The surface that the binder covered on its target, a bacterial YlxR domain-containing protein, was rich in arginine and ran across several strands and a neighbouring helix. The binder was a 76-residue minibinder. All structures and binding outcomes described here were computed rather than measured.

Target sequence: MAEKHVPIRSCVVCRTRRPKHELVRIVRRPDGRVELDPEQKKPGRGAYLCPRPACWNLKKAFPRLQRALRTELDAEARAALAAWADRVQQRVAERSDA

Starting design: QPYLTPDSPYDVFVNGSFERRKEIFGEGKKITKKQAKKVFDEVVKDIKKENPNYEFDRNELFDDFVFMLKEDGLLQ

The predicted pose of the binder on its target:
Amino acid sequence: MAEKHVPIRSCVVCRTRRPKHELVRIVRRPDGRVELDPEQKKPGRGAYLCPRPACWNLKKAFPRLQRALRTELDAEARAALAAWADRVQQRVAERSDA
Amino acid sequence: QPYLTPDSPYDVFVNGSFERRKEIFGEGKKITKKQAKKVFDEVVKDIKKENPNYEFDRNELFDDFVFMLKEDGLLQ
């Protein structure tokens, strides 16, 4: 029997459709702040990225996130996204060392 | 409905328009703004058929689709 309860979302960079929980959520909260929401529990409008390095190219991701979230990304949001992007890149580098 | 719990109309309409564009013109083909409008309007029609009361800003979302086509090098 086909299950229809799994929410599907698209990455704003590569547009691949995946189950929502396989993507990293970025949220614009009701107060207008933008933050990472990796547990996907924060209220607000969301945008999604795959957890792979190509989708965390911030030159590509920032304008797409700003459009999807309908807001400019402030310095705090950009820093948090950059830190997360570094962690994604670091995980790949560590695997390459293995 | 292509999204069970949509967080924004952007996912529904902009990403849906990219999928429809690929179906009609093929991956990698540049399209004109008039062609983009036709693609977008077809997606709106399909979504409204299943969700007639779905609220969204049609002009704003079309502008987003055009913006993303430019970002991807797909707009003539």
């Amino acid at each position: 029997m086909a299950e229809k309860h799994v929410p599907i979302r698209s990455c704003v960079v590569c547009r691949t459709r995946r189950p929502k929980h396989e993507l990293v959520r970025i949220v614009r909260r009701p107060d207008g702040r933008v933050e990472l929401d990796p547990e996907q529990k924060k209220p607000g409008r969301g945008a999604y990225l795959c957890p792979r390095p190509a989708c965390w190219n911030l030159k590509k991701a920032f304008p797409r996130l700003q459009r999807a979230l309908r807001t400019e990304l402030d310095a705090e949001a950009r820093a948090a996204l950059a830190a997360w992007a570094d962690r994604v890149q670091q995980r790949v580098a560590e695997r390459s060392d293995a | 409905q292509p999204y069970l719990t949509p967080d924004s109309p952007y996912d529904v309409f902009v990403n849906g328009s990219f999928e429809r564009r690929k179906e009609i013109f093929g991956e990698g083909k540049k399209i004109t703004k008039k062609q983009a409008k036709k693609v977008f309007d077809e997606v709106v029609k399909d979504i409204k058929k299943e969700n007639p009361n779905y609220e969204f800003d049609r002009n704003e979302l079309f502008d987003d689709f055009v913006f993303m086509l430019k970002e991807d090098g797909l707009l003539q």

The binder's first helix lay mainly against the target's strands, while its third helix faced target Arg64, Arg67 and Arg70. Each candidate was made from, and compared with, the current lead, initially the starting design.

The binder with T5E and D72Y was predicted to underperform the starting design. Its loop residue Thr5 had only grazed target Arg9, whereas Asp72 had formed salt bridges with target Arg15 and Arg64. No reliable pose emerged, and although tyrosine cannot supply those bridges, the two effects could not be separated.

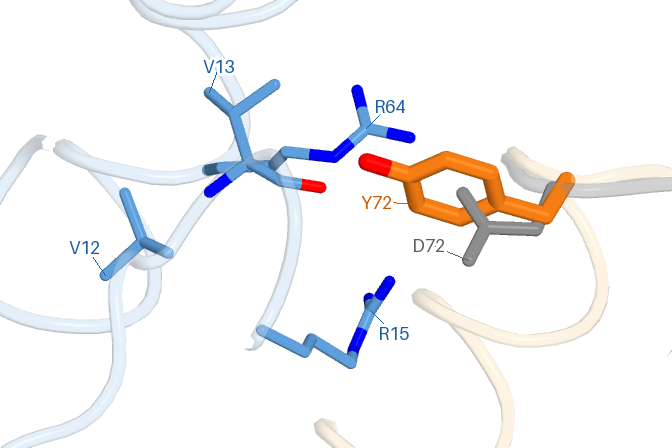
D72Y laid onto the earlier pose near target Arg15 and Arg64, with the old side chain gray, the new one orange and target residues blue. Throughout, dashed lines are the polar contacts of just the one model drawn; only those that persist from model to model count as bonds in the text.

With F18Q and M68Q in place, predicted engagement of the target was worse. Binder Phe18 had rested against target Arg15, and Met68 against target Arg64 and Arg67. The new placement was uncertain, but polar glutamines may cover the arginines' hydrocarbon stems less well.

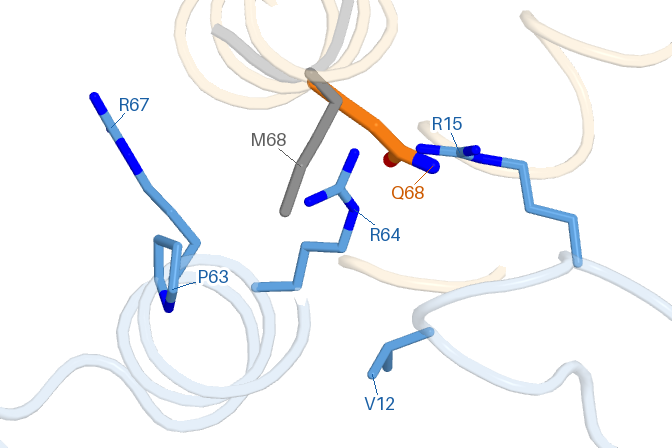
M68Q laid onto the earlier pose near target Arg64 and Arg67.

Together, N15Y and F18Q were a loss for computed binding. The candidate, which could not be placed with confidence, put a bulky ring where Asn15 had touched target Ser10 and removed the ring lying on target Arg15. Either change could have spoiled the fit.

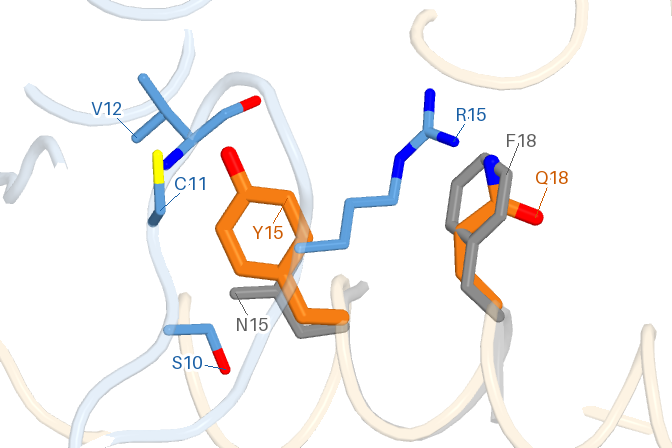
N15Y and F18Q beside target Ser10 and Arg15.

Y10T with E71H made the binder stick less tightly in the model. Binder Tyr10 had leaned on target Arg67 and Ala68, and Glu71 had paired with target Arg64. Reduced packing and the missing charge were both plausible causes, with no dependable pose to distinguish them.

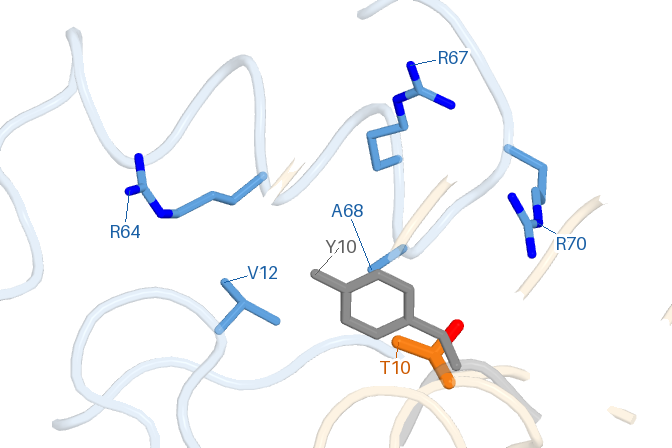
Y10T laid onto the earlier pose near target Arg67 and Ala68.

The P9E form was predicted to grip the target more tightly and became the current lead. Pro9, in the binder's first helix, had scarcely reached target Arg45, whereas glutamate formed salt bridges with both Arg45 and Arg70, which probably explained the gain. Hydrogen bonds also appeared from binder Asp7 to the backbone of target Gly46, and from binder Asp11 and Asn15 to target Ser10, although binder Met68 left target Arg67.

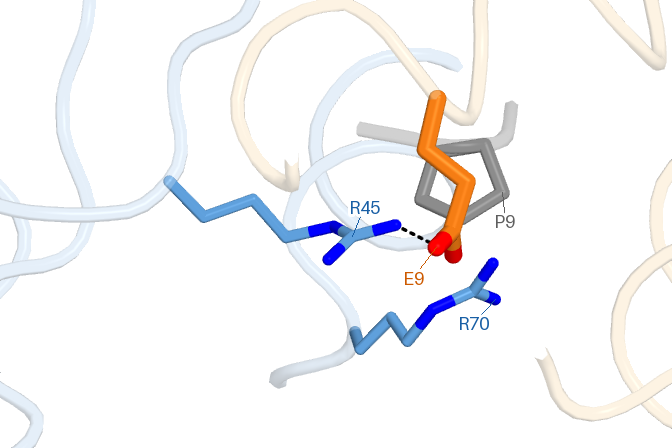
P9E beside target Arg45 and Arg70.

The binder with D64P fell far short of the current lead in predicted binding. Asp64, in its third helix, had bridged target Arg67 and Arg70. No trustworthy pose was found, but proline both removes that charge and tends to disrupt a helix.

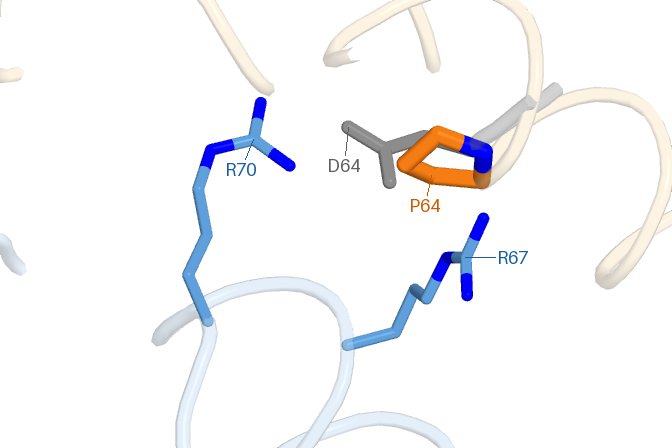
D64P laid onto the earlier pose near target Arg67 and Arg70.

With D63N in place, the modelled target was engaged about as well as before, and the mutation was not kept. Both side chains merely brushed target Arg67, so this charge apparently contributed little.

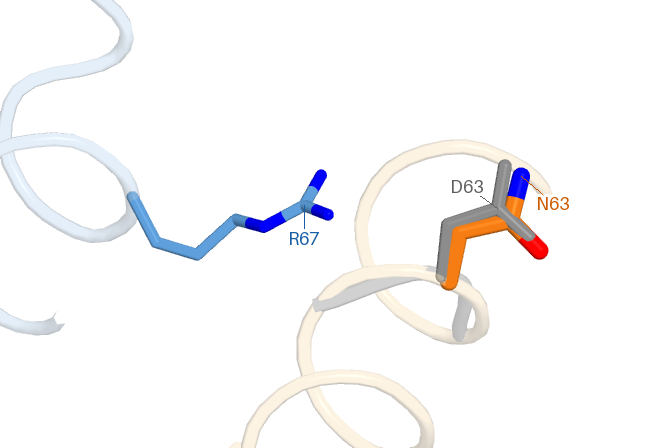
D63N beside target Arg67.

D7V with Y10S amounted to a large loss for predicted binding. Binder Asp7 had made salt bridges with target Arg9 and Arg25 and hydrogen bonds with Gly46 and Tyr48, none of which a valine side chain can form. Serine also removed the binder's ring from target Arg67 and Ala68. The pose was unresolved, and either mutation might have dominated.

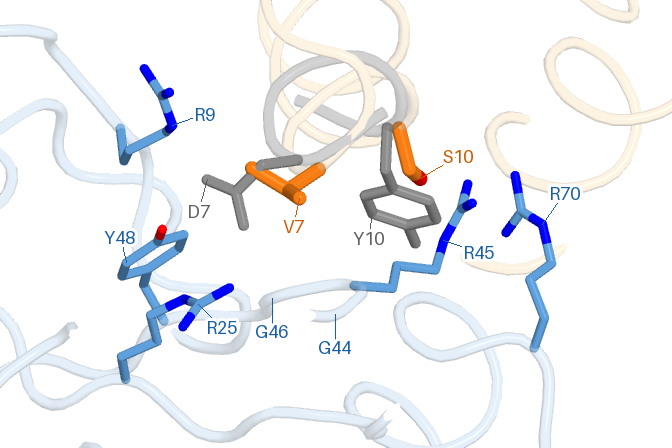
D7V and Y10S with target Arg9, Arg25, Gly46 and Tyr48.

N15H left the binder's expected hold about as before and was not carried forward. Histidine retained the hydrogen bond to target Ser10 and shifted its packing from target Arg15 to Arg17, seemingly an even exchange. Binder Arg21 also came close to the like-charged target Arg15.

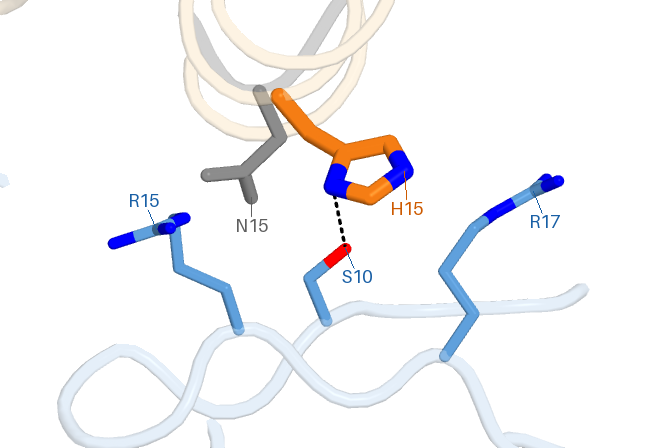
N15H beside target Ser10, Arg15 and Arg17.

The form carrying E60G and D64T had a far weaker computed grip. Binder Glu60 had paired with target Arg70, and Asp64 with both Arg67 and Arg70. No convincing pose remained. Lost charge was a likely cause, though glycine and threonine may also have destabilized the third helix.

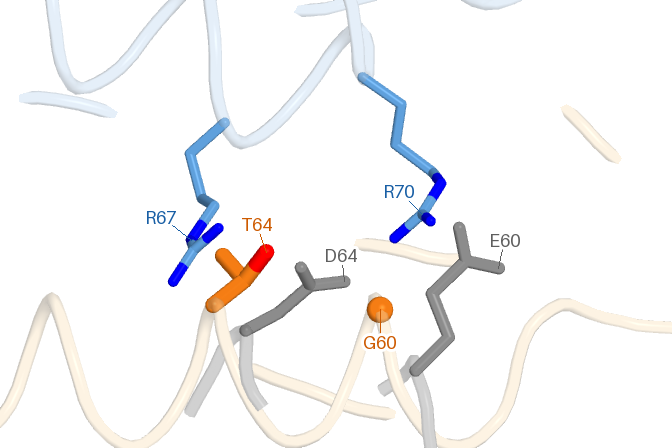
E60G and D64T with target Arg67 and Arg70.

The binder with Y10W was predicted to outbind the current lead by a wide margin and replaced it. Tryptophan kept tyrosine's contacts with target Arg67 and Ala68 and also reached Val12, suggesting that the larger ring better filled a nonpolar patch among the arginines. Nearby, binder Pro6 settled against target Arg45 and binder Ser8 against target Arg9, while some hydrogen bonding to target Ser10 and packing on target Pro63 disappeared.

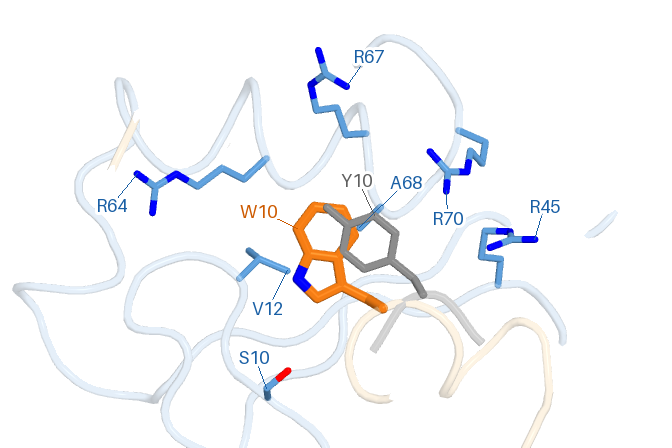
Y10W beside target Val12, Arg67 and Ala68.

With D11T and E60D in place, predicted engagement improved, and both were carried forward. Binder Thr11 gave up aspartate's salt bridge with target Arg17, but kept the hydrogen bond to target Ser10 and added one to its backbone. Binder Asn15 gained hydrogen bonds to target Arg17 and the Arg15 backbone. The shorter Asp60 lost its salt bridge with target Arg70, so the benefit may have arisen along the first helix, although neither mutation was tested alone.

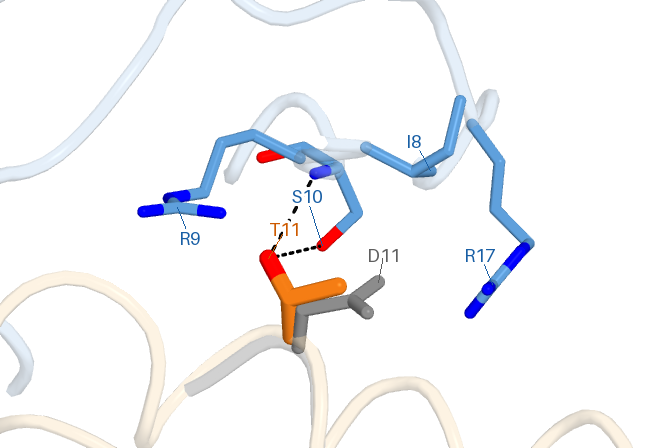
D11T beside target Arg9, Ser10 and Arg17.

D60Y with M68Q was a severe loss for modelled binding. Binder Asp60 had hardly met target Arg70, whereas Met68 had lain against target Arg15 and Arg64. Without a credible pose, the cost of added bulk could not be told apart from that of lost nonpolar packing.

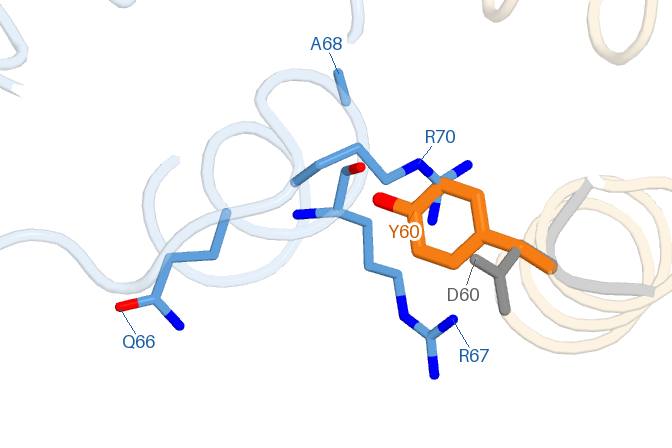
D60Y laid onto the earlier pose near target Arg67 and Arg70.

N15E was predicted to make the binder stick much as before and was not retained. Glutamate traded asparagine's hydrogen bonds for a salt bridge with target Arg15, while binder Asp72 lost its bridge to target Arg64. These changes may have cancelled.

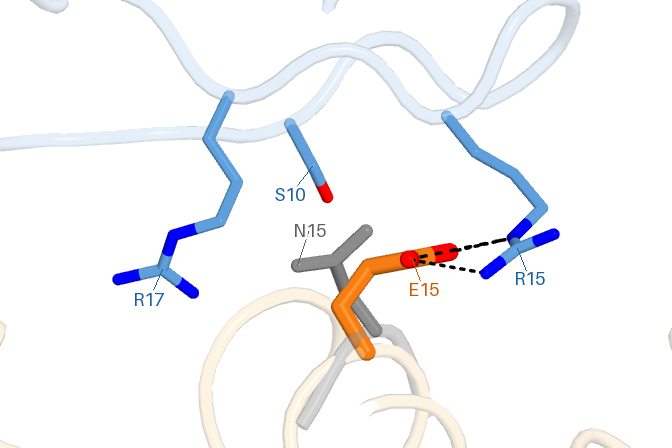
N15E beside target Ser10, Arg15 and Arg17.

The form with E9D and E71R gripped far less tightly in the prediction. One mutation shortened the acid that reached target Arg45, and the other reversed the charge facing target Arg64. Poor reach and repulsion were both possible, but the complex was too uncertain to show either.

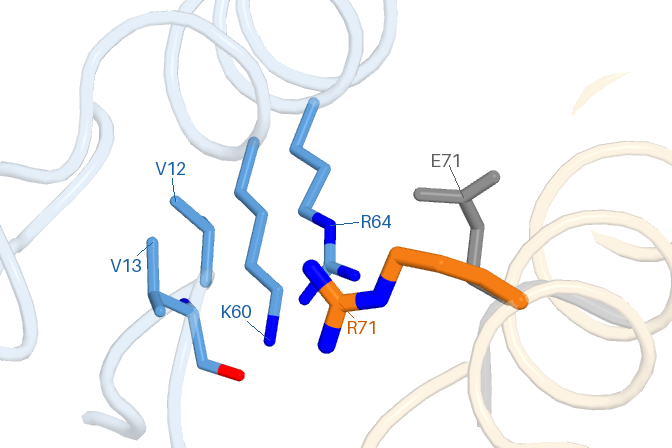
E71R laid onto the earlier pose near target Lys60 and Arg64.

The binder with E71M was predicted to underperform the current lead substantially. The salt bridge with target Arg64 vanished, and the binder adopted a different pose, with methionine against target Val12 and Ala68. The glutamate had probably helped to fix the binder's orientation.

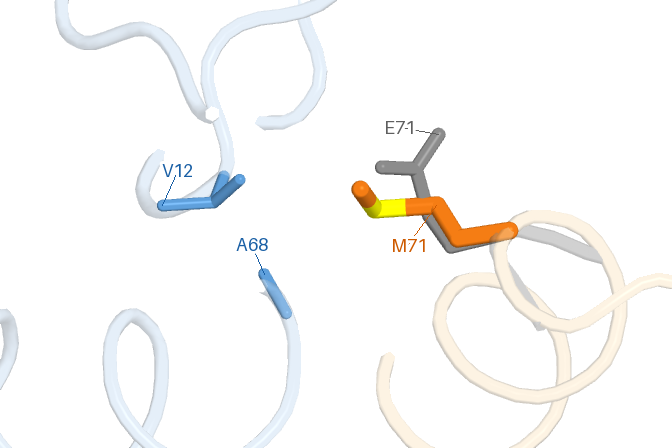
E71M near target Val12 and Ala68, with the old binder laid onto the new pose.

With T11L in place, the target was engaged less well in the model. Leucine extended the packing to target Ile8 and Arg17 but lost threonine's hydrogen bonds to target Ser10, and binder Asn15 lost its bond to Arg17. Added nonpolar contact apparently did not repay the missing polar bonds.

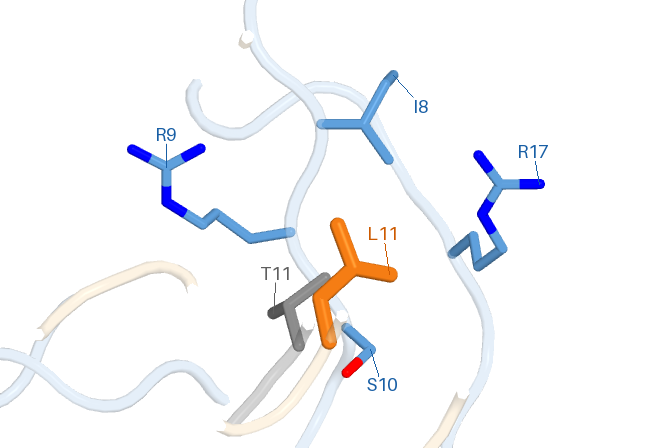
T11L beside target Ile8, Arg9, Ser10 and Arg17.

E71Y counted as a loss for predicted binding. Tyrosine lay against target Pro63 and Arg64, and a backbone hydrogen bond to Arg64 replaced the salt bridge. Binder Glu9 also lost its bridge to target Arg45. As with methionine, packing seemed a poor substitute for charge here.

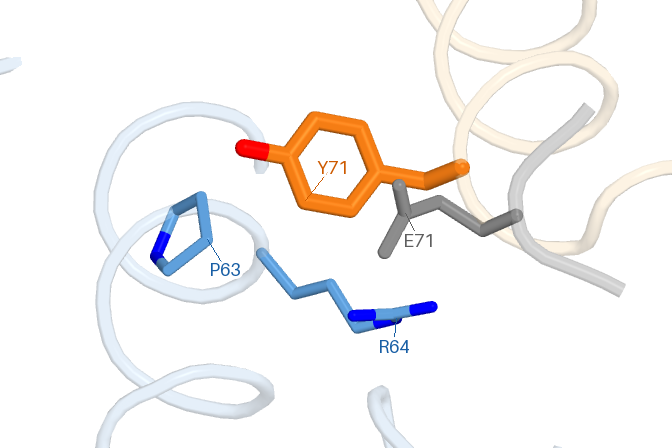
E71Y beside target Pro63 and Arg64.

The best design overall therefore carried P9E, Y10W, D11T and E60D. It was predicted to bind far better than the starting design, with a confidently modelled interface.

Final design: QPYLTPDSEWTVFVNGSFERRKEIFGEGKKITKKQAKKVFDEVVKDIKKENPNYEFDRNDLFDDFVFMLKEDGLLQ

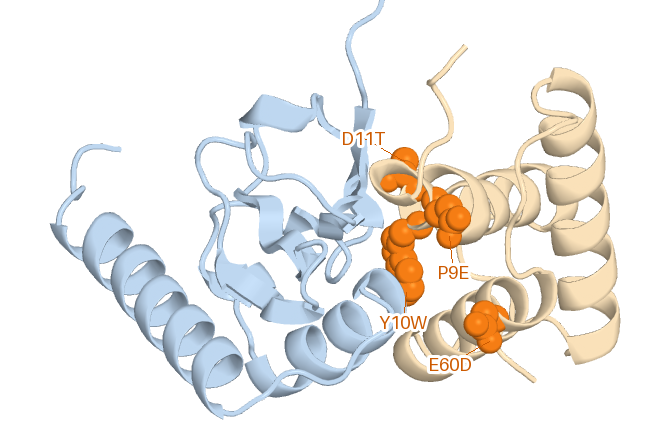
The final complex, with the target pale blue, the binder pale orange and side chains that differ from the start as orange spheres.

The predictions favored a binder that met this target's arginines with well-placed acids. On the first helix, these were Asp7, facing target Arg9 and Arg25, and Glu9, facing target Arg45. On the third, they were Asp64, facing target Arg67 and Arg70, and Glu71 and Asp72, around target Arg64. Also favored were a large aromatic ring at binder position 10, covering target Val12 and Ala68, and a small hydrogen-bonding residue at position 11, beside target Ser10. Nonpolar packing by binder Phe18 and Met68 appeared worth keeping, although they, like Asp7 and Asp72, were changed only in paired mutations. Binder position 15 tolerated histidine or glutamate, and position 63 asparagine. The predictions disfavored removing or reversing the central salt-bridging charges, placing proline within the third helix, and trading the polar contacts at positions 11 and 71 for hydrophobic bulk.